# Reading a minibinder interface on the Sle1 amidase

A tyrosine, followed directly by two tryptophans, sits in a loop of our target, the Peptidase C51 domain of the N-acetylmuramoyl-L-alanine amidase Sle1 from Staphylococcus aureus.

Target sequence: ASATTTNRGYNTPVFSHQNLYTWGQCTYHVFNRRAEIGKGISTYWWNANNWDNAAAADGYTIDNRPTVGSIAQTDVGYYGHVMFVERVNNDGSILVSEMNYSAAPGILTYRTVPAYQVNNYRYIH

Starting design, an 89-residue minibinder: SFRKAFNRIMEYYENHAKQQGTKKQLKKAKKIFKEMRKGFKKLEKMGNPSMKEVRKFARKYGRKFYRALGLDFTEEDAREFARHMALGQ

The two are predicted to dock like this:
Amino acid sequence: ASATTTNRGYNTPVFSHQNLYTWGQCTYHVFNRRAEIGKGISTYWWNANNWDNAAAADGYTIDNRPTVGSIAQTDVGYYGHVMFVERVNNDGSILVSEMNYSAAPGILTYRTVPAYQVNNYRYIH
Amino acid sequence: SFRKAFNRIMEYYENHAKQQGTKKQLKKAKKIFKEMRKGFKKLEKMGNPSMKEVRKFARKYGRKFYRALGLDFTEEDAREFARHMALGQ
Repeated sequence: ASATTTNRGYNTPVFSHQNLYTWGQCTYHVFNRRAEIGKGISTYWWNANNWDNAAAADGYTIDNRPTVGSIAQTDVGYYGHVMFVERVNNDGSILVSEMNYSAAPGILTYRTVPAYQVNNYRYIH
Repeated sequence: SFRKAFNRIMEYYENHAKQQGTKKQLKKAKKIFKEMRKGFKKLEKMGNPSMKEVRKFARKYGRKFYRALGLDFTEEDAREFARHMALGQ
């Protein structure tokens, strides 16, 4: 693994792993999207409900403020859930992309998280 | 804890094999999971296994599992597997 720190003071280690997350799951999607923007993550963070702990152990900055390209994470649900932040809107809402949330595994969907709910998630930068 | 981390890894691998493996690959993976559990008991009995011992465990069983699914397993994979297991993550 290679460590990279961003200009905004976030600590963002960069990994070059093959995607071993279960195909079509939320983790699979987010891994690919992070790799696409040059911020590849570990393929060994296990289920989504472990991603905040595992990312912290890998040295990532985690907080409650979204940025474009960050990972929105929650422990809600049996395995938890992760989403990729596609856009942060001027009103404080965010657009996320995800798989296996409102549609079947492998089907990519987008939704707007209203500003008052944005703090319900942890963000892995 | 060490056991808790191992259980998370096993749950993940079992779900992965179920979702992505062919019927033949899943059958092979189930045999490997039995071997992994036996190997973990030996590792656990050491009481305080070194990172070298944990990485050896990860290399042996991670490689077997990944090969059963037609995937590569690198030394970096073994290090990350072992590190997360040892950290209880």

Every structure and outcome here reflects a computed view of the interface, not a laboratory measurement. Substitutions are always in the binder.

## Helices 1 and 4 and the target's loops

Gln20His changes helix 1. The starting design has no reliable placement on the target, so Gln20 has no contacts to describe. This variant is predicted to perform worse than the start, which is retained. It also lacks a reliable placement, so contacts cannot explain the difference.

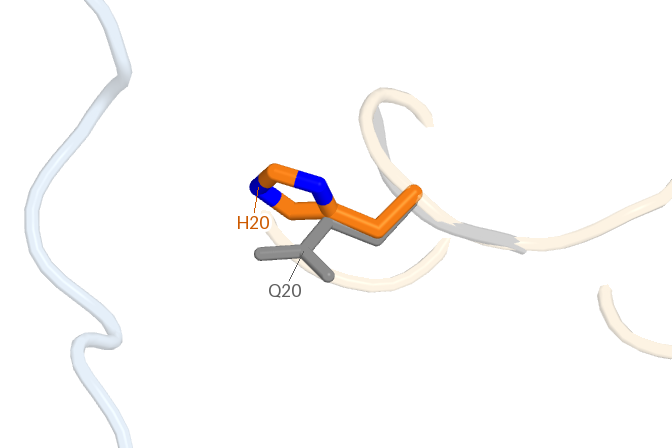
Gln20His, with the old binder laid onto the new pose, the old side chain gray and the new one orange; target residues, blue in other close-ups, are too distant to draw. Here and below, any dashes link polar atoms that lie close in one sampled model; a bond that most other predictions lack is treated as absent in the text.

Glu11Ser/His16Tyr/Glu80Asp alters helices 1 and 4 of the same unplaced start. In the prediction, this binder far outperforms the start and becomes the best design so far. Ser11 rests against target Trp46, and Tyr16 against target Leu20. Asp80 fits among target Phe15, His17 and Tyr44, hydrogen bonding to the histidine. Both helices now have footholds, though no single substitution can take the credit.

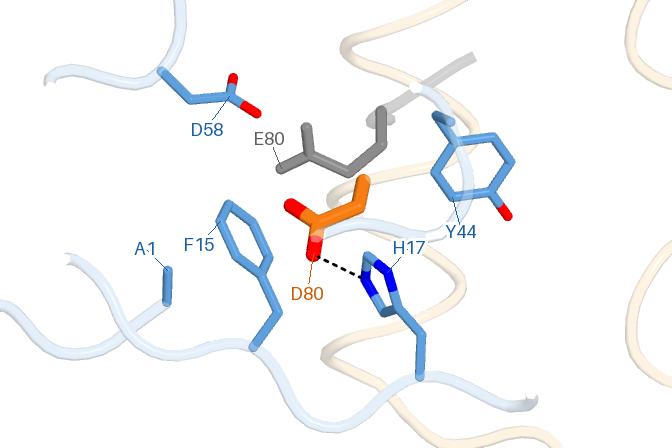
Glu80Asp, with target Phe15, His17, Tyr44 and Asp58.

Next comes Tyr12Met/His84Tyr/Gln89Val. Binder Tyr12 touches target Leu20, Thr43, Tyr44 and Trp46, hydrogen bonding to the backbone of Thr43 and Trp46. His84 lies against target Tyr44, while the terminal Gln89 grazes target Ala57. The variant shows slightly improved predicted binding and is carried forward.

Met12 gives up those hydrogen bonds and nestles against target Leu20, Tyr21 and Trp46. Tyr84 stays on target Tyr44, and Val89 meets Asn53, Ala54 and Ala57 on a target helix. Added nonpolar packing may outweigh the lost bonds.

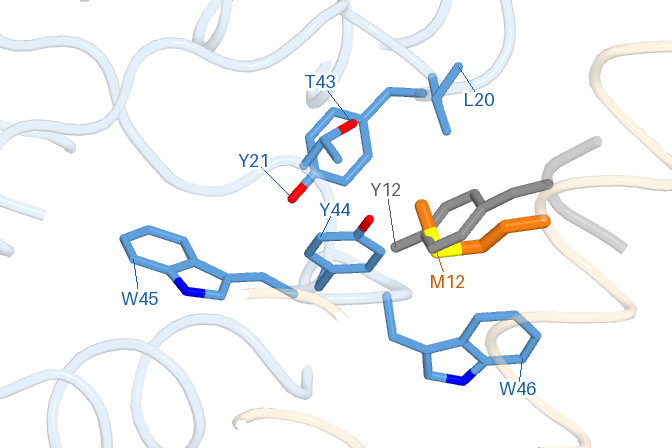
Tyr12Met, with target Leu20, Tyr21 and Thr43 through Trp46.

## Helix 3, the adjoining loop and helix 4

Tyr66Ile/Asp72His/Arg83Leu spans these segments. Tyr66 contacts target Gln18 and Leu20, and Asp72 just reaches that glutamine. Arg83 forms a salt bridge with target Asp58 and a hydrogen bond to the backbone of target Ala57. Against the target, this variant is predicted to perform far worse than the best design so far, and it is dropped.

Ile66 keeps only the leucine contact, His72 remains peripheral, and Leu83 has no stable partner. Losing the salt bridge is a plausible cause, but the smaller side chain at 66 could also contribute.

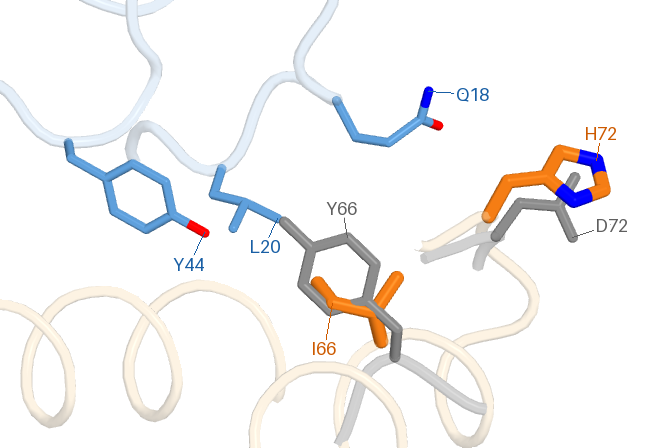
Tyr66Ile/Asp72His, with target Gln18, Leu20 and Tyr44.

## Around target Trp46 and Tyr44

In Arg8Leu/Gln20Ile/Phe81Met, the outgoing Arg8 lies on target Trp46, Gln20 brushes target Trp23, and Phe81 meets target Tyr44. This binder roughly matches the best design so far in predicted binding and is not kept. Each new side chain retains its predecessor's partner, although a neutral total can hide opposing effects.

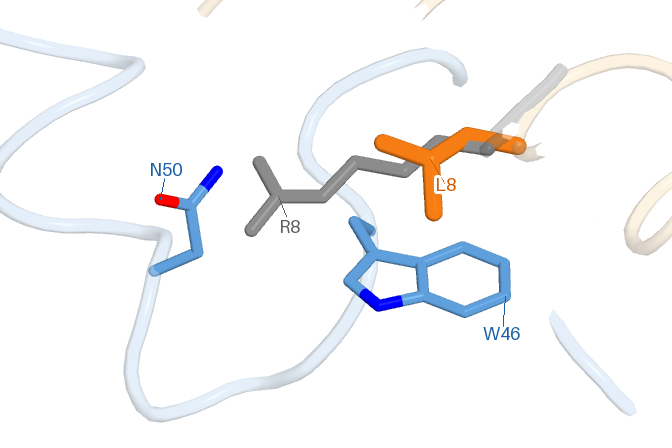
Arg8Leu, with target Trp46 and Asn50.

Arg8Met alone replaces that arginine on target Trp46. The variant shows reduced predicted binding, so Arg8 stays. Methionine still touches the tryptophan, but binder Ser11 no longer does. A positive side chain can interact favorably with an aromatic ring, which may be what methionine lacks. Leucine could have paid a similar price, masked by its companion substitutions.

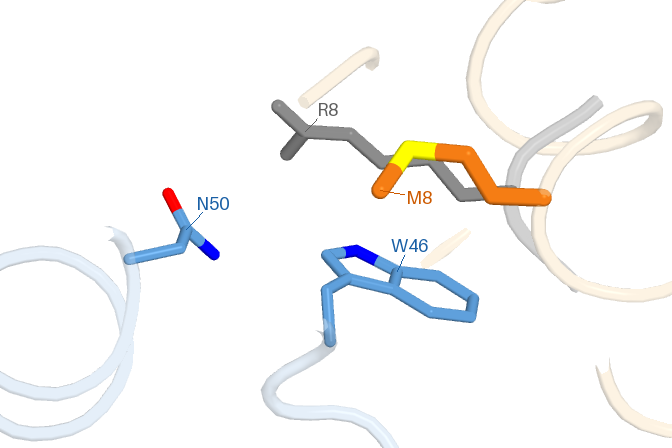
Arg8Met, with target Trp46 and Asn50.

Phe81Met now appears by itself, replacing the helix 4 ring that meets target Tyr44. It is predicted to perform slightly better than the best design so far and is kept. Met81 touches the same tyrosine and no new contacts appear; perhaps its flexible chain fits the ring more comfortably.

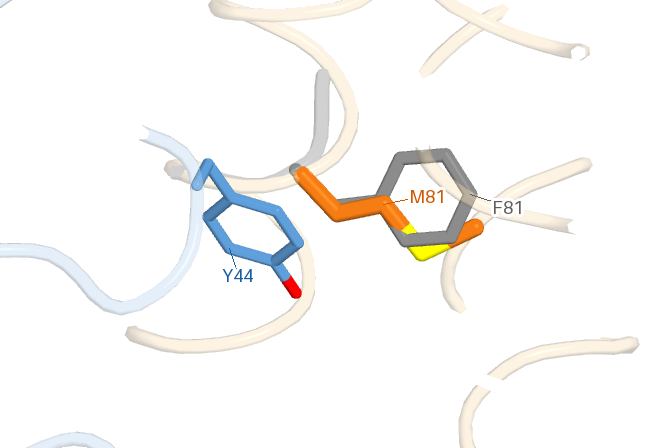
Phe81Met, with target Tyr44.

One helical turn along, Tyr84Gln replaces another ring resting on target Tyr44. The resulting binder slightly outperforms the best design so far in modelled binding and takes its place. Gln84 hydrogen bonds to target Asp58 and the backbone of target Ala54, suggesting that an amide suits this polar edge. Elsewhere, binder Arg8 and Tyr66 gain hydrogen bonds to target Asn50 and Tyr44, respectively, while binder Asp80 and Arg83 lose theirs to target His17 and Ala57.

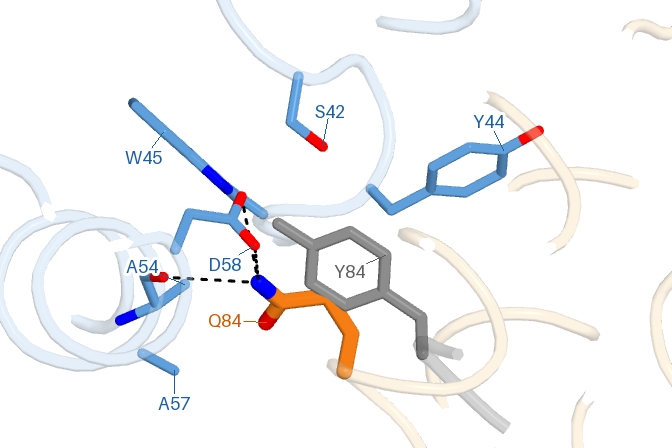
Tyr84Gln, with target Tyr44, Ala54, Ala57 and Asp58.

## The target loop from Phe15 to Trp23 and its neighbors

Tyr13Leu changes a helix 1 residue that leans on target Leu20. The variant shows slightly improved predicted binding and is carried forward. Leu13 hardly reaches the target, so the benefit may be indirect: binder Ile9 and Asp77 now pack against target Tyr44, and Ser11 trades packing for a hydrogen bond with target Trp46.

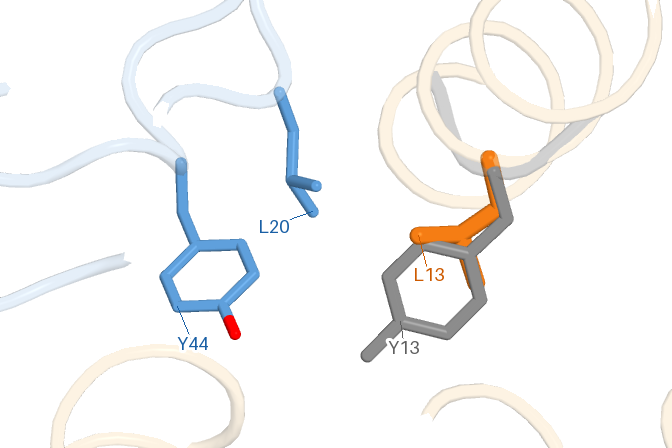
Tyr13Leu, with target Leu20 and Tyr44.

Gln19Thr/Asp77Lys/Val89Gln follows. Gln19 contacts target Thr22 and Trp23, hydrogen bonding to the latter's backbone. Asp77 touches target His17 and hydrogen bonds to target Tyr44, while Val89 sits against target Asn53. This variant is predicted to perform far worse than the best design so far and is discarded.

Thr19 has no lasting contact, Lys77 keeps only the histidine, and Gln89 retains the asparagine. Threonine is probably too short, and lysine cannot accept a hydrogen bond as aspartate can, but their effects are not separated here.

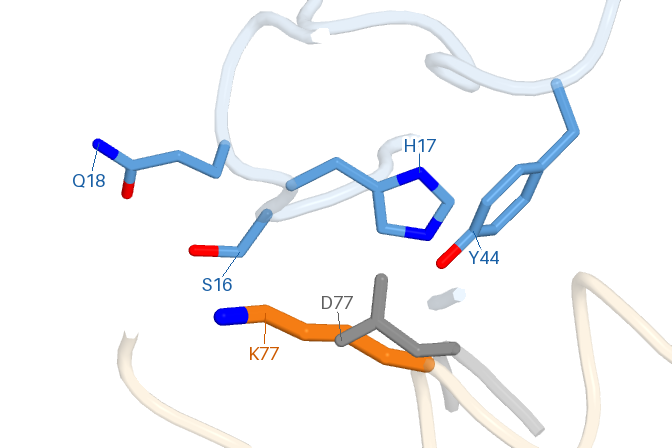
Asp77Lys, with target Ser16, His17, Gln18 and Tyr44.

## Back along the aromatic loop

Met81Val places a short, branched side chain where methionine meets target Tyr44. This binder underperforms the best design so far in predicted binding, so Met81 stays. Valine still touches the ring, but binder Ile9 loses it and Ser11 loses its hydrogen bond. Valine's shorter reach and weaker preference for helices may both matter.

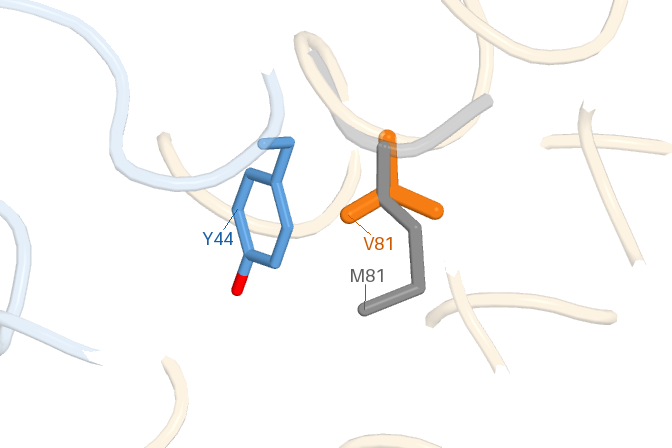
Met81Val, with target Tyr44.

Ser11Trp replaces the serine that hydrogen bonds to target Trp46. The variant shows essentially unchanged predicted binding and is not adopted. Trp11 packs against that tryptophan instead, so ring contact may compensate for the lost bond.

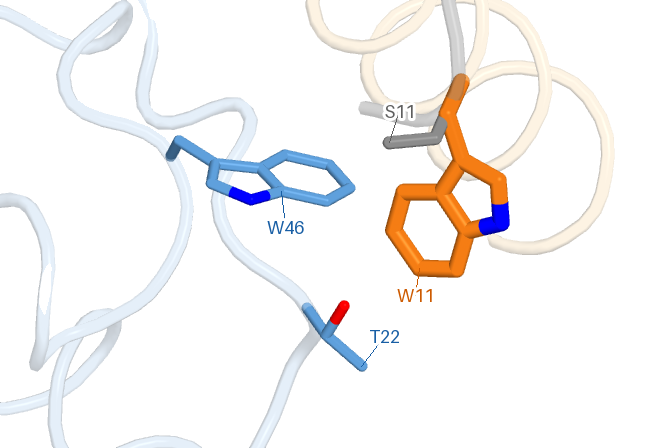
Ser11Trp, with target Thr22 and Trp46.

## Between target His17 and Ser42

Asp80Arg reverses a charge on helix 4. Asp80 sits among target Phe15, His17 and Tyr44, hydrogen bonds to target Ser42, and lies near the similarly negative target Asp58. The variant is predicted to perform far worse than the best design so far and is dropped. The binder can no longer be placed reliably. Although a positive charge might seem attractive near an aspartate, arginine is probably too bulky here and cannot take over as a hydrogen bond acceptor.

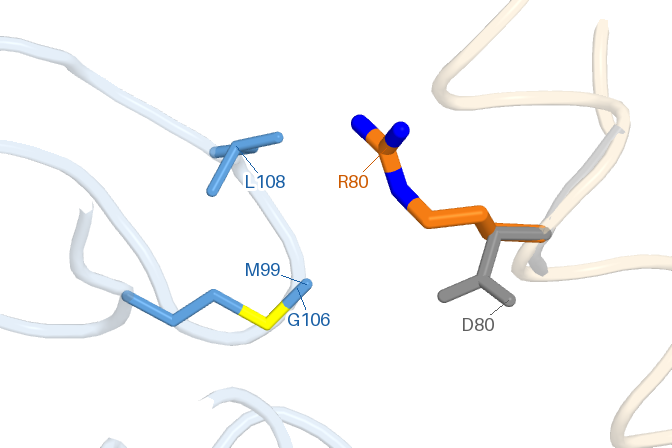
Asp80Arg, with the old binder laid onto the new pose and target Met99, Gly106 and Leu108 drawn.

Asp80Glu lengthens the same side chain beside target Ser42 while preserving its charge. This binder about matches the best design so far in predicted binding, and Asp80 stays. Glu80 keeps the aspartate's partners and hydrogen bond, suggesting that the carboxylate matters more than its exact reach. This also cautions against crediting Glu80Asp alone for the earlier large gain.

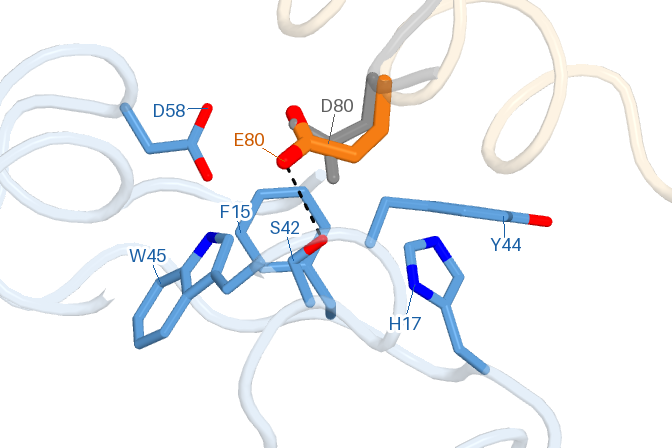
Asp80Glu, with target Phe15, His17, Ser42, Tyr44 and Asp58.

## The whole interface

The best design overall, predicted to bind far better than the start, carries Glu11Ser/Tyr12Met/Tyr13Leu/His16Tyr/Glu80Asp/Phe81Met/His84Gln/Gln89Val.

Final sequence: SFRKAFNRIMSMLENYAKQQGTKKQLKKAKKIFKEMRKGFKKLEKMGNPSMKEVRKFARKYGRKFYRALGLDFTEEDARDMARQMALGV

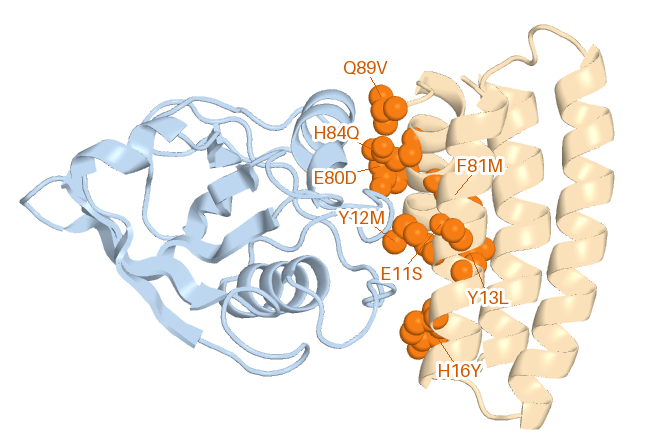
The final complex, with the target pale blue, the binder pale orange and side chains that differ from the start as orange spheres.

The predictions favor a binder that surrounds target Tyr44 and Trp46, with arginine at 8, methionine at 81 and nonpolar packing from Ile9 and Met12, while binder Tyr16 and Tyr66 cover target Leu20. Position 11 accepts serine or tryptophan, and leucine is slightly preferred to tyrosine at 13.

Around this core, they favor an acidic residue at 80 and glutamine at 84. Binder Gln19, Asp77 and Arg83 supply further polar contacts worth preserving, although the evidence for them comes from combined substitutions. Avoid arginine at 80 above all, along with valine at 81, methionine at 8, and combinations that strip away those polar contacts.